# Designing a minibinder for a Deinococcus VRR-NUC domain protein

The target is a VRR-NUC domain-containing protein from Deinococcus.

Target sequence: MDLTEAETEAQISDILIRHGWYPVKTDAALVIRGRGRVPRSHIPQGFPDMTYLLALSGTPLCLAALVETKTVTGKLSDAQTAKHAELRDLYGIRTHVLREPAQALALVGEGRRVVGLLRDRQQGRGP

Starting binder: MRLSENGIVFAVLYTRSDGRQIIALVTGHNGRIRAPALGAESREEYERIKREAKREYREFLRRIER

Predicted complex (target, then binder):
Amino acid sequence: MDLTEAETEAQISDILIRHGWYPVKTDAALVIRGRGRVPRSHIPQGFPDMTYLLALSGTPLCLAALVETKTVTGKLSDAQTAKHAELRDLYGIRTHVLREPAQALALVGEGRRVVGLLRDRQQGRGP
Amino acid sequence: MRLSENGIVFAVLYTRSDGRQIIALVTGHNGRIRAPALGAESREEYERIKREAKREYREFLRRIER
């Protein structure tokens, strides 16, 4: 009936990929190496599961959306809550908690808006 | 326009020679440019990536502003 967290993340990724975003897995979850699981190197605890990148043509920059996927009733862990607050308060980096695949459309829309504005400013450079 | 207003920030993606990626997330915050990086394997690499990402961001801003 309700999607699992993994199913929700997959559908969010599908939407974003179809609209040109590149998915990067940035969670601190353990990965399987040889005889056991080890932490994903150099990713802080509680960091959002996915970072989606939208390339800005003609520049070395992307737009980035940091996304934590949860089920409808899922809660952020203490580590996630603390890391999201740190990103916001120390770095000015907002995170997104998405619980339904359709919420990815808001990111698609905002990405299009930003790309459009940047294109307009580059073409409309003043005297 | 505030490009980070809705939680979208800028990033620079670097690919290491082993194929692993480093992401520098670049924002302006409290009058400073911040560029925390993910995936660097040493402090020297982290600091180098941070400096490079800040430089790219400043150059980008200069091109789009009057």

All structures and binding changes here are computed, and none has been confirmed by measurement.

## 1. Gly7Met and Thr27Met

Q: The starting binder is the incumbent, the best design so far. Its loop residue Gly7 grazes target Arg94, while Thr27, on its second strand, lies against target Ile93 and hydrogen-bonds to the Tyr91 backbone. Is predicted binding lower or higher after Gly7Met and Thr27Met?

A: Lower, so the incumbent stays. Met7 reaches target Arg94 and Glu110, and Met27 lies against Tyr91 and Ile93 without the hydrogen bond. Lost glycine flexibility or extra bulk on the strand may be responsible, but the two swaps cannot be separated.

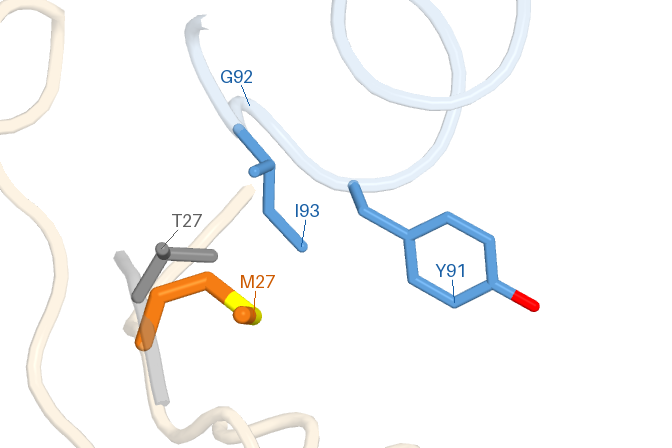
Thr27Met beside target Tyr91, Gly92 and Ile93, with the old side chain gray, the new one orange and target residues blue. Here and below, any dashes link polar atoms that lie close in one sampled model; the text counts only contacts that most of the models share.

## 2. Asn6Asp

Q: Binder Asn6, in a loop, brushes target Glu110 and Arg113. Evaluate Asn6Asp: is the predicted binder better, worse or equivalent?

A: Equivalent, and the swap is not kept. Asp6 makes no lasting contact with the target. The asparagine probably contributes little here, leaving little to lose.

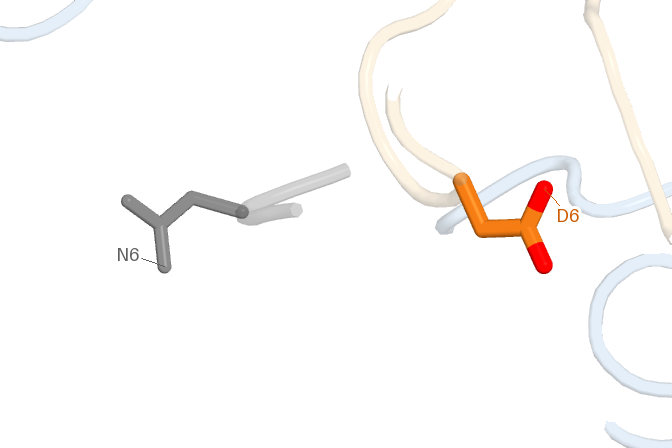
Asn6Asp, with the old binder laid onto the new pose and no target residue near enough to draw.

## 3. Leu38Lys

Q: On the binder's third strand, Leu38 rests against target Pro44 and Phe47. Is the Leu38Lys variant a weaker or stronger partner for the target?

A: Much weaker, the prediction says, and the incumbent stands. Lys38 only skims Pro44 and leaves Phe47. Proline and phenylalanine offer a nonpolar surface that suits leucine, but probably cannot compensate a charged amine for giving up water.

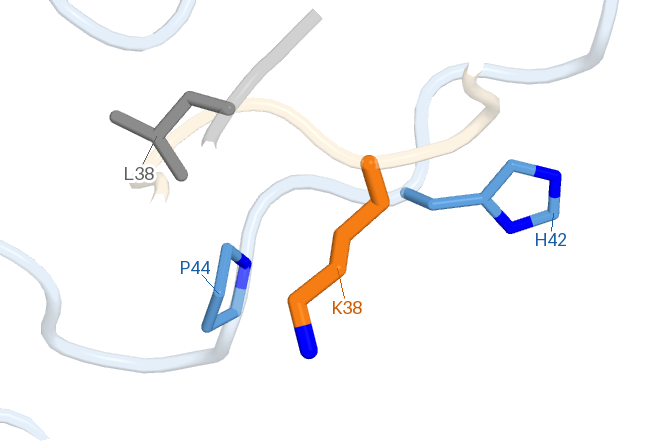
Leu38Lys near target His42 and Pro44, with the old binder laid onto the new pose.

## 4. Asn6Thr

Q: Binder Asn6 still has only glancing contact with target Glu110 and Arg113. Could Asn6Thr weaken the interaction?

A: Unlikely; predicted binding stays similar, and the incumbent remains. Thr6 grazes target Arg94, His96, Glu110 and Val114 without settling against any. As with aspartate, the position seems tolerant. Binder Thr27 also loses its hydrogen bond to target Tyr91, suggesting that this bond is dispensable.

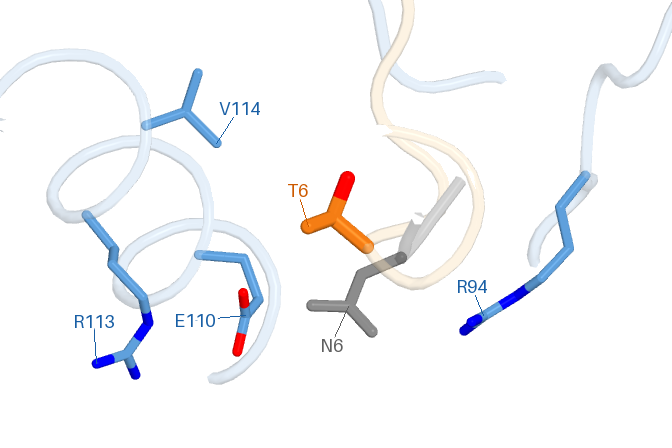
Asn6Thr near target Arg94, Glu110, Arg113 and Val114.

## 5. Gly7Ser and Ile23Val

Q: Binder Gly7 skims target Arg94, and Ile23, on the second strand, sits against target Val24. Are Gly7Ser and Ile23Val together predicted to strengthen or weaken binding?

A: They are predicted to weaken it, and both are dropped. Ser7 finds no stable contact, while Val23 still meets Val24 with a shorter side chain. Both candidates that replace Gly7 lose ground, hinting that the loop needs glycine, although each carries a second swap.

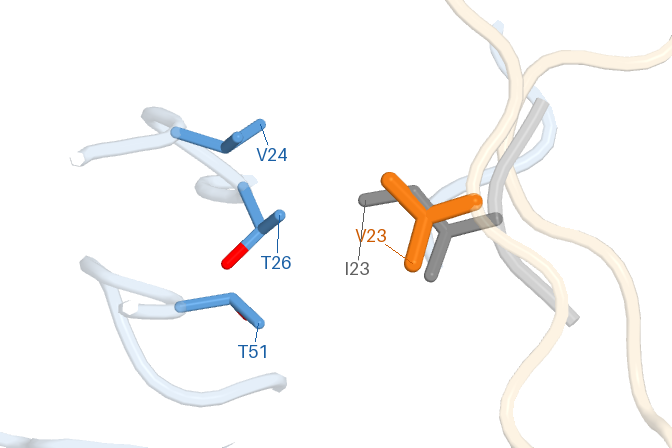
Ile23Val beside target Val24, Thr26 and Thr51.

## 6. Phe60Arg

Q: From the binder's helix, Phe60 contacts target Thr59, Leu61 and Leu118. Is computed binding lower or higher after Phe60Arg?

A: Lower, so Phe60 stays. Arg60 retains Thr59 and Leu61 and hydrogen-bonds to target Gln122, but loses Leu118. Binder Ile64 also loses its backbone hydrogen bond to target Arg121. The new polar contact apparently cannot replace an aromatic ring nestled between leucines.

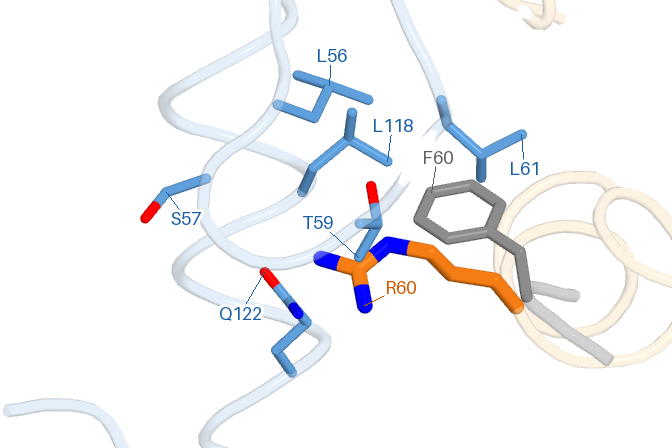
Phe60Arg among target Thr59, Leu61, Leu118 and Gln122.

## 7. Glu41Asn and Phe60Asp

Q: Binder Glu41, in a loop, leans on target His42, and Phe60 covers target Thr59, Leu61 and Leu118. Evaluate Glu41Asn with Phe60Asp: better binder, worse binder or equivalent?

A: A far worse binder is predicted, and the incumbent holds. The candidate cannot be placed reliably on the target, so its contacts are unknown. A short, charged aspartate facing leucines is a plausible cause, consistent with the arginine result, but Glu41Asn may contribute.

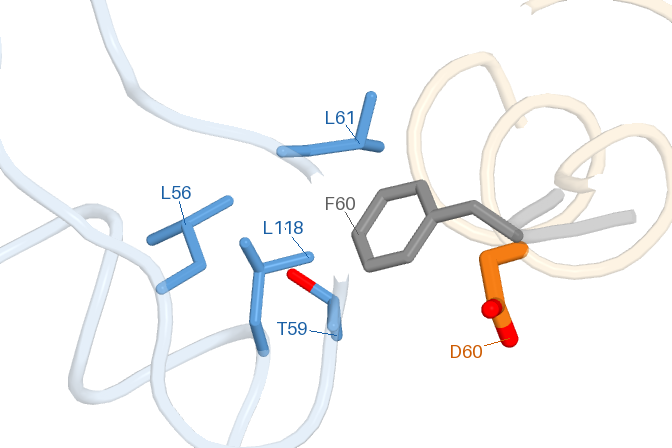
Phe60Asp, with the variant laid onto the earlier design's pose near target Leu56, Thr59, Leu61 and Leu118.

## 8. Ala40Val

Q: Binder Ala40, in a loop, hydrogen-bonds through its backbone to target His42. Is the Ala40Val variant a weaker or stronger partner?

A: Apparently neither, by prediction, and it is not adopted. Val40 lacks the hydrogen bond and merely brushes target Ser41. That bond probably matters little, and the added methyl groups find nothing to grip.

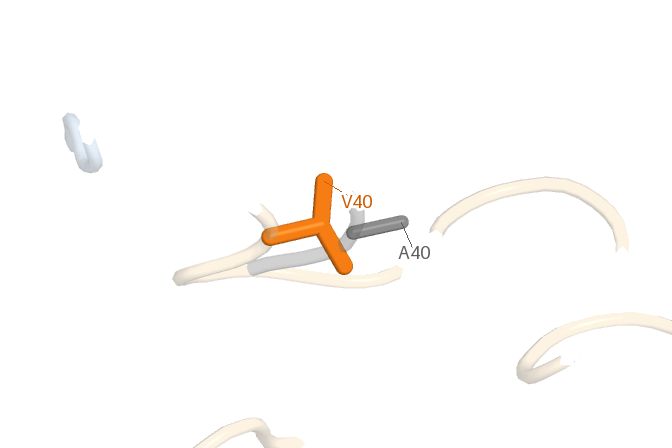
Ala40Val, with no target residue close enough to draw.

## 9. Val12His

Q: On the binder's first strand, Val12 lightly touches target Pro60 and Leu61. Could Val12His weaken the interaction?

A: Yes, it is predicted to, and Val12 stays. His12 presses against both residues and hydrogen-bonds to the Pro60 backbone, while binder Phe10 loses target Leu61. The added contacts do not explain the decline. Valine favors strand geometry, which histidine may support less well.

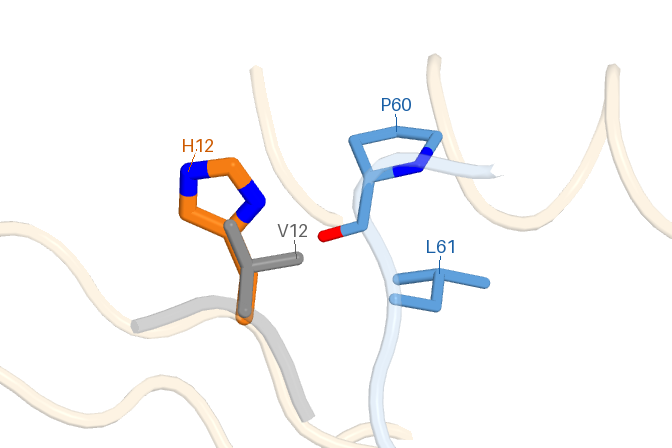
Val12His beside target Pro60 and Leu61.

## 10. Gly39Leu

Q: Binder Gly39, just past the third strand, grazes target His42. Is Gly39Leu predicted to strengthen or weaken binding?

A: It is predicted to weaken binding, leaving the incumbent in place. Leu39 gains a nonpolar contact with target Ile43, which alone should help. Glycine allows backbone angles that leucine resists, so the cost may lie in the shape of the loop.

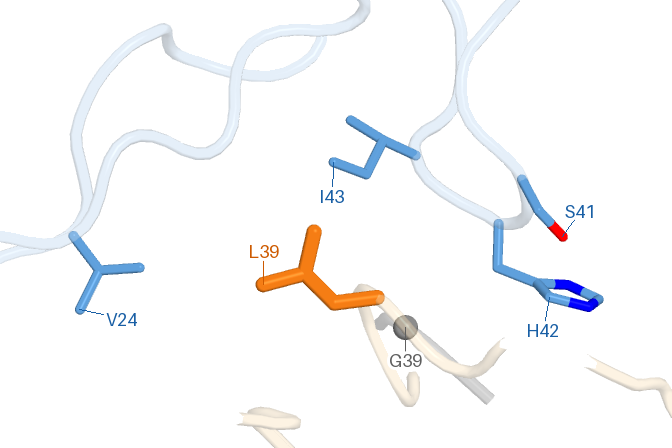
Gly39Leu near target Val24, Ser41, His42 and Ile43.

## 11. Met1Lys and Leu25Ala

Q: Binder Met1 lies on target Leu117, and Leu25, on the second strand, fits against target Phe47, Leu66 and Ile93. Is modelled binding lower or higher after Met1Lys and Leu25Ala?

A: Lower, and neither swap is kept. Lys1 only skims target Arg121, and Ala25 retains just a faint touch on Ile93. Both swaps remove hydrophobic contact, a likely reason for the loss, though their shares are unknown.

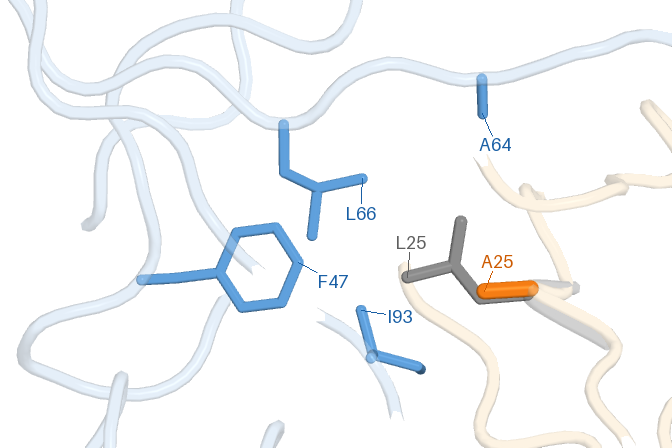
Leu25Ala facing target Phe47, Ala64, Leu66 and Ile93.

## 12. Phe10Tyr

Q: Phe10, on the binder's first strand, sits among target Leu56, Leu61 and Leu63. Evaluate Phe10Tyr: better binder, worse binder or equivalent?

A: A better binder is predicted, and this candidate becomes the incumbent. Tyr10 keeps an aromatic ring against Leu56 and Leu61, though the Leu63 contact fades. Its hydroxyl shows no hydrogen bond to the target, so the contacts leave the gain unexplained.

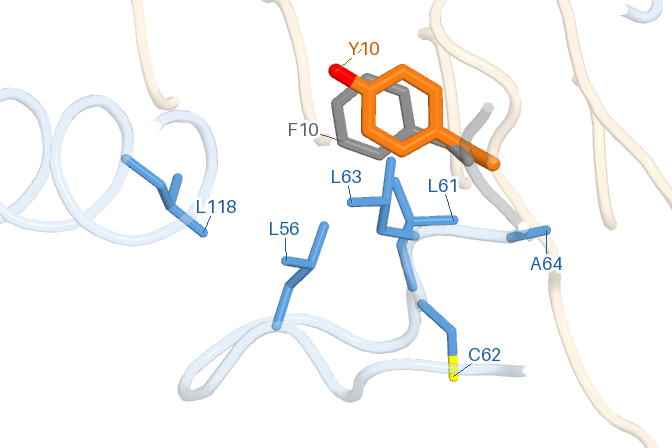
Phe10Tyr among target Leu56, Leu61, Leu63 and Leu118.

## 13. Ile8Leu and Pro36Ile

Q: In the incumbent, now carrying Tyr10, loop residue Ile8 grazes target Leu63. Pro36, on the third strand, contacts target Tyr91 and Ile93. Do Ile8Leu and Pro36Ile make a weaker or stronger partner?

A: Stronger, according to the prediction, and both swaps join Tyr10 in the new incumbent. Leu8 settles against target Ala65 and Val114, while Ile36 keeps only Tyr91. Binder Asn6 now hydrogen-bonds to target Glu110 and meets Val114. Leucine may seat the loop better, and isoleucine may suit a strand better than proline, but neither is tested alone.

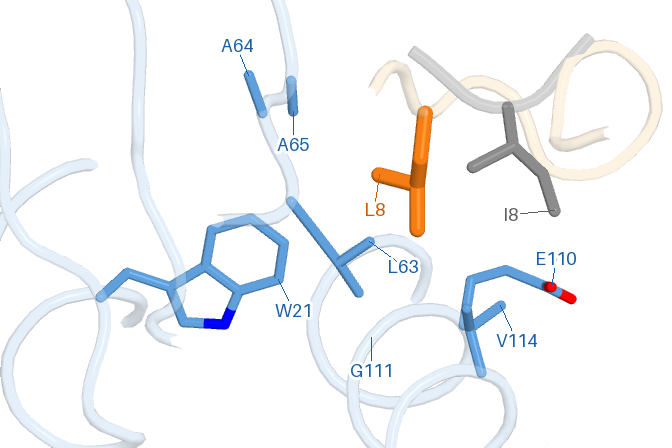
Ile8Leu near target Leu63, Ala65, Glu110 and Val114.

## 14. Leu3Tyr and Leu8Met

Q: In the binder's opening loop, Leu3 brushes target Leu63 and Val114, and Leu8 rests on target Ala65 and Val114. Could Leu3Tyr with Leu8Met weaken the interaction?

A: Yes, weaker binding is predicted, so both leucines stay. Tyr3 meets target Leu117, and Met8 shifts to Trp21, Leu63, Leu107 and Glu110. Binder positions 6 and 8 both lose target Val114. The longer side chains may unseat the loop despite reaching new partners.

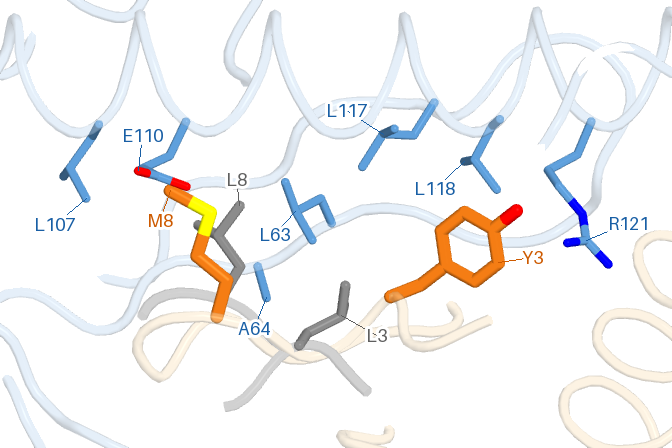
Leu8Met and Leu3Tyr near target Leu63, Leu107, Glu110 and Leu117.

## 15. Leu25Phe and Thr27Arg

Q: On the incumbent's second strand, Leu25 contacts target Leu66 and Ile93, and Thr27 contacts target Tyr91 and Ile93. Are Leu25Phe and Thr27Arg predicted to strengthen or weaken binding?

A: They are predicted to weaken it, and the incumbent is unchanged. Phe25 reaches target Phe47, Thr51, Ala64 and Leu66 but leaves Ile93. Arg27 lies along Gly92 and Ile93 and hydrogen-bonds to the Gly92 backbone. Farther away, binder Asn6 loses its hold on target Glu110 and Val114. Either larger side chain could be nudging the binder out of position.

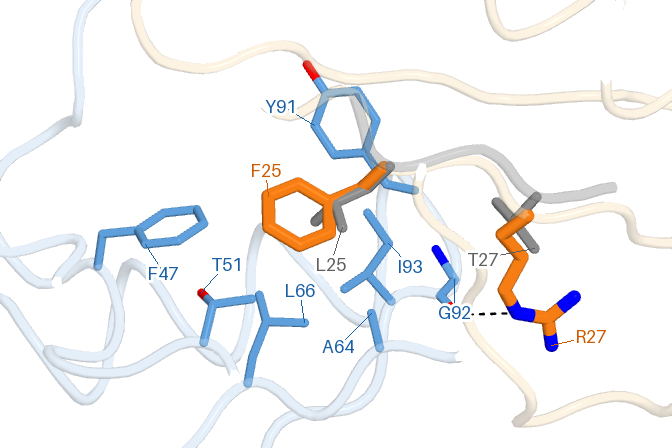
Leu25Phe and Thr27Arg near target Phe47, Leu66, Gly92 and Ile93.

## 16. Met1Val and Ile64Glu

Q: Binder Met1 now lies on target Leu117 and Leu118, while Ile64, late in the binder's helix, touches target Arg121 and Gln122. Is predicted binding lower or higher after Met1Val and Ile64Glu?

A: Neither; it is essentially the same, and the incumbent stays. Val1 keeps both leucine contacts, and Glu64 forms a salt bridge with Arg121. Such a bridge may add little because both charges must shed water, although the two swaps could also offset each other.

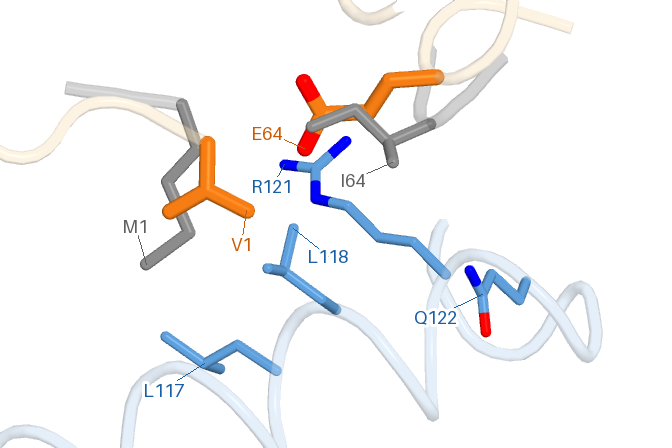
Met1Val and Ile64Glu beside target Leu117, Leu118, Arg121 and Gln122.

## 17. Ala35Val and Glu56Leu

Q: Ala35, on the binder's third strand, skims target Tyr91, and Glu56, in its helix, rests on target Pro60. Evaluate Ala35Val with Glu56Leu: better binder, worse binder or equivalent?

A: Equivalent in the prediction, so neither is carried forward. Val35 still only skims Tyr91, and Leu56 still rests on Pro60. Greater hydrophobicity seems to offer little when it reaches no new partner.

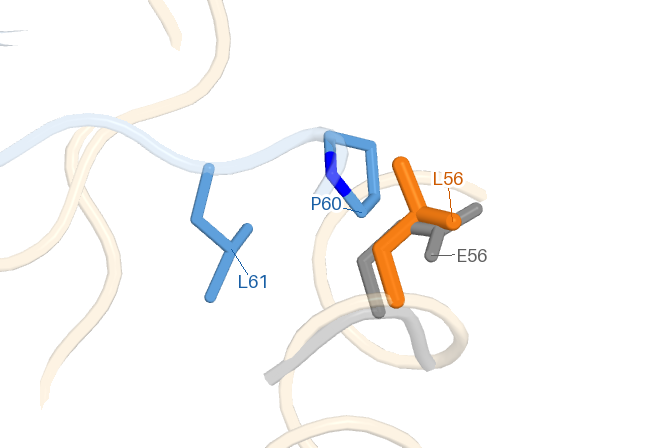
Glu56Leu beside target Pro60 and Leu61.

## 18. Ala11Phe

Q: Ala11, on the binder's first strand, pairs backbone to backbone with target Cys62. Is the Ala11Phe variant a weaker or stronger partner?

A: It is predicted to be far weaker, and Ala11 stays. Phe11 presses on target Leu53 and Cys62, and its backbone hydrogen bond moves to Pro60. Binder Asn6 and Gly7 also lose their hydrogen bonds to target Glu110 and His96. The ring probably lacks room and distorts the strand pairing.

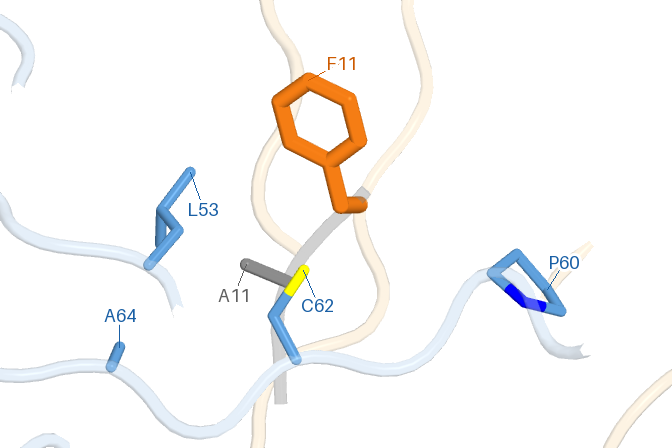
Ala11Phe among target Leu53, Pro60, Cys62 and Ala64.

## The resulting design

The best design carries Ile8Leu, Phe10Tyr and Pro36Ile. It is predicted to bind better than the starting binder, with a confidently modelled interface.

Final binder: MRLSENGLVYAVLYTRSDGRQIIALVTGHNGRIRAIALGAESREEYERIKREAKREYREFLRRIER

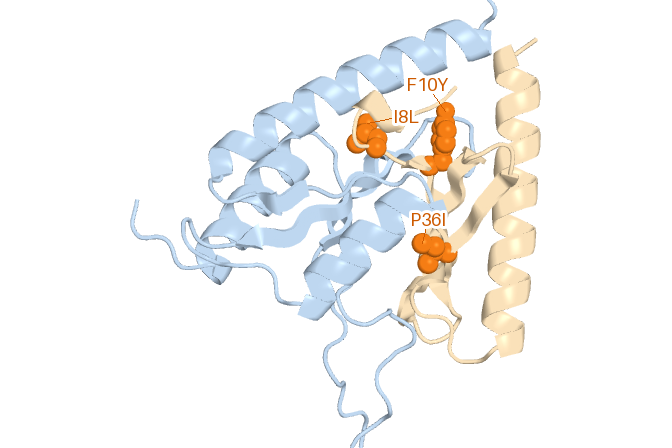
The final complex, with the target pale blue, the binder pale orange and the side chains that differ from the start as orange spheres.

## What this target wants from a binder

The predictions favor a binder strand paired with the target's own, binder Val9 and Ala11 bonding backbone to backbone with target Ala64 and Cys62. Position 11 appears to need a small side chain, and valine is preferred to histidine at 12.

Around this pairing, they favor hydrophobic side chains of the right size. Binder Tyr10 and Phe60 supply aromatic rings to the target's leucine-rich surface, including Leu56, Leu61, Leu63 and Leu118, and binder Leu38 covers target Pro44 and Phe47. Paired swaps give less certain support to binder Leu8 against target Ala65 and Val114, and to binder Leu25, Thr27 and Ile36 around target Leu66, Tyr91 and Ile93.

The predictions disfavor charge at binder positions 38 and 60, bulk at 11, and replacing Gly39 or, more tentatively, Gly7. Positions 6, 35, 40, 56 and 64 tolerate the swaps tried, as position 1 does valine. An added hydrogen bond or a wider reach brings no dependable predicted gain, so preserving the strand pairing and hydrophobic fit comes first.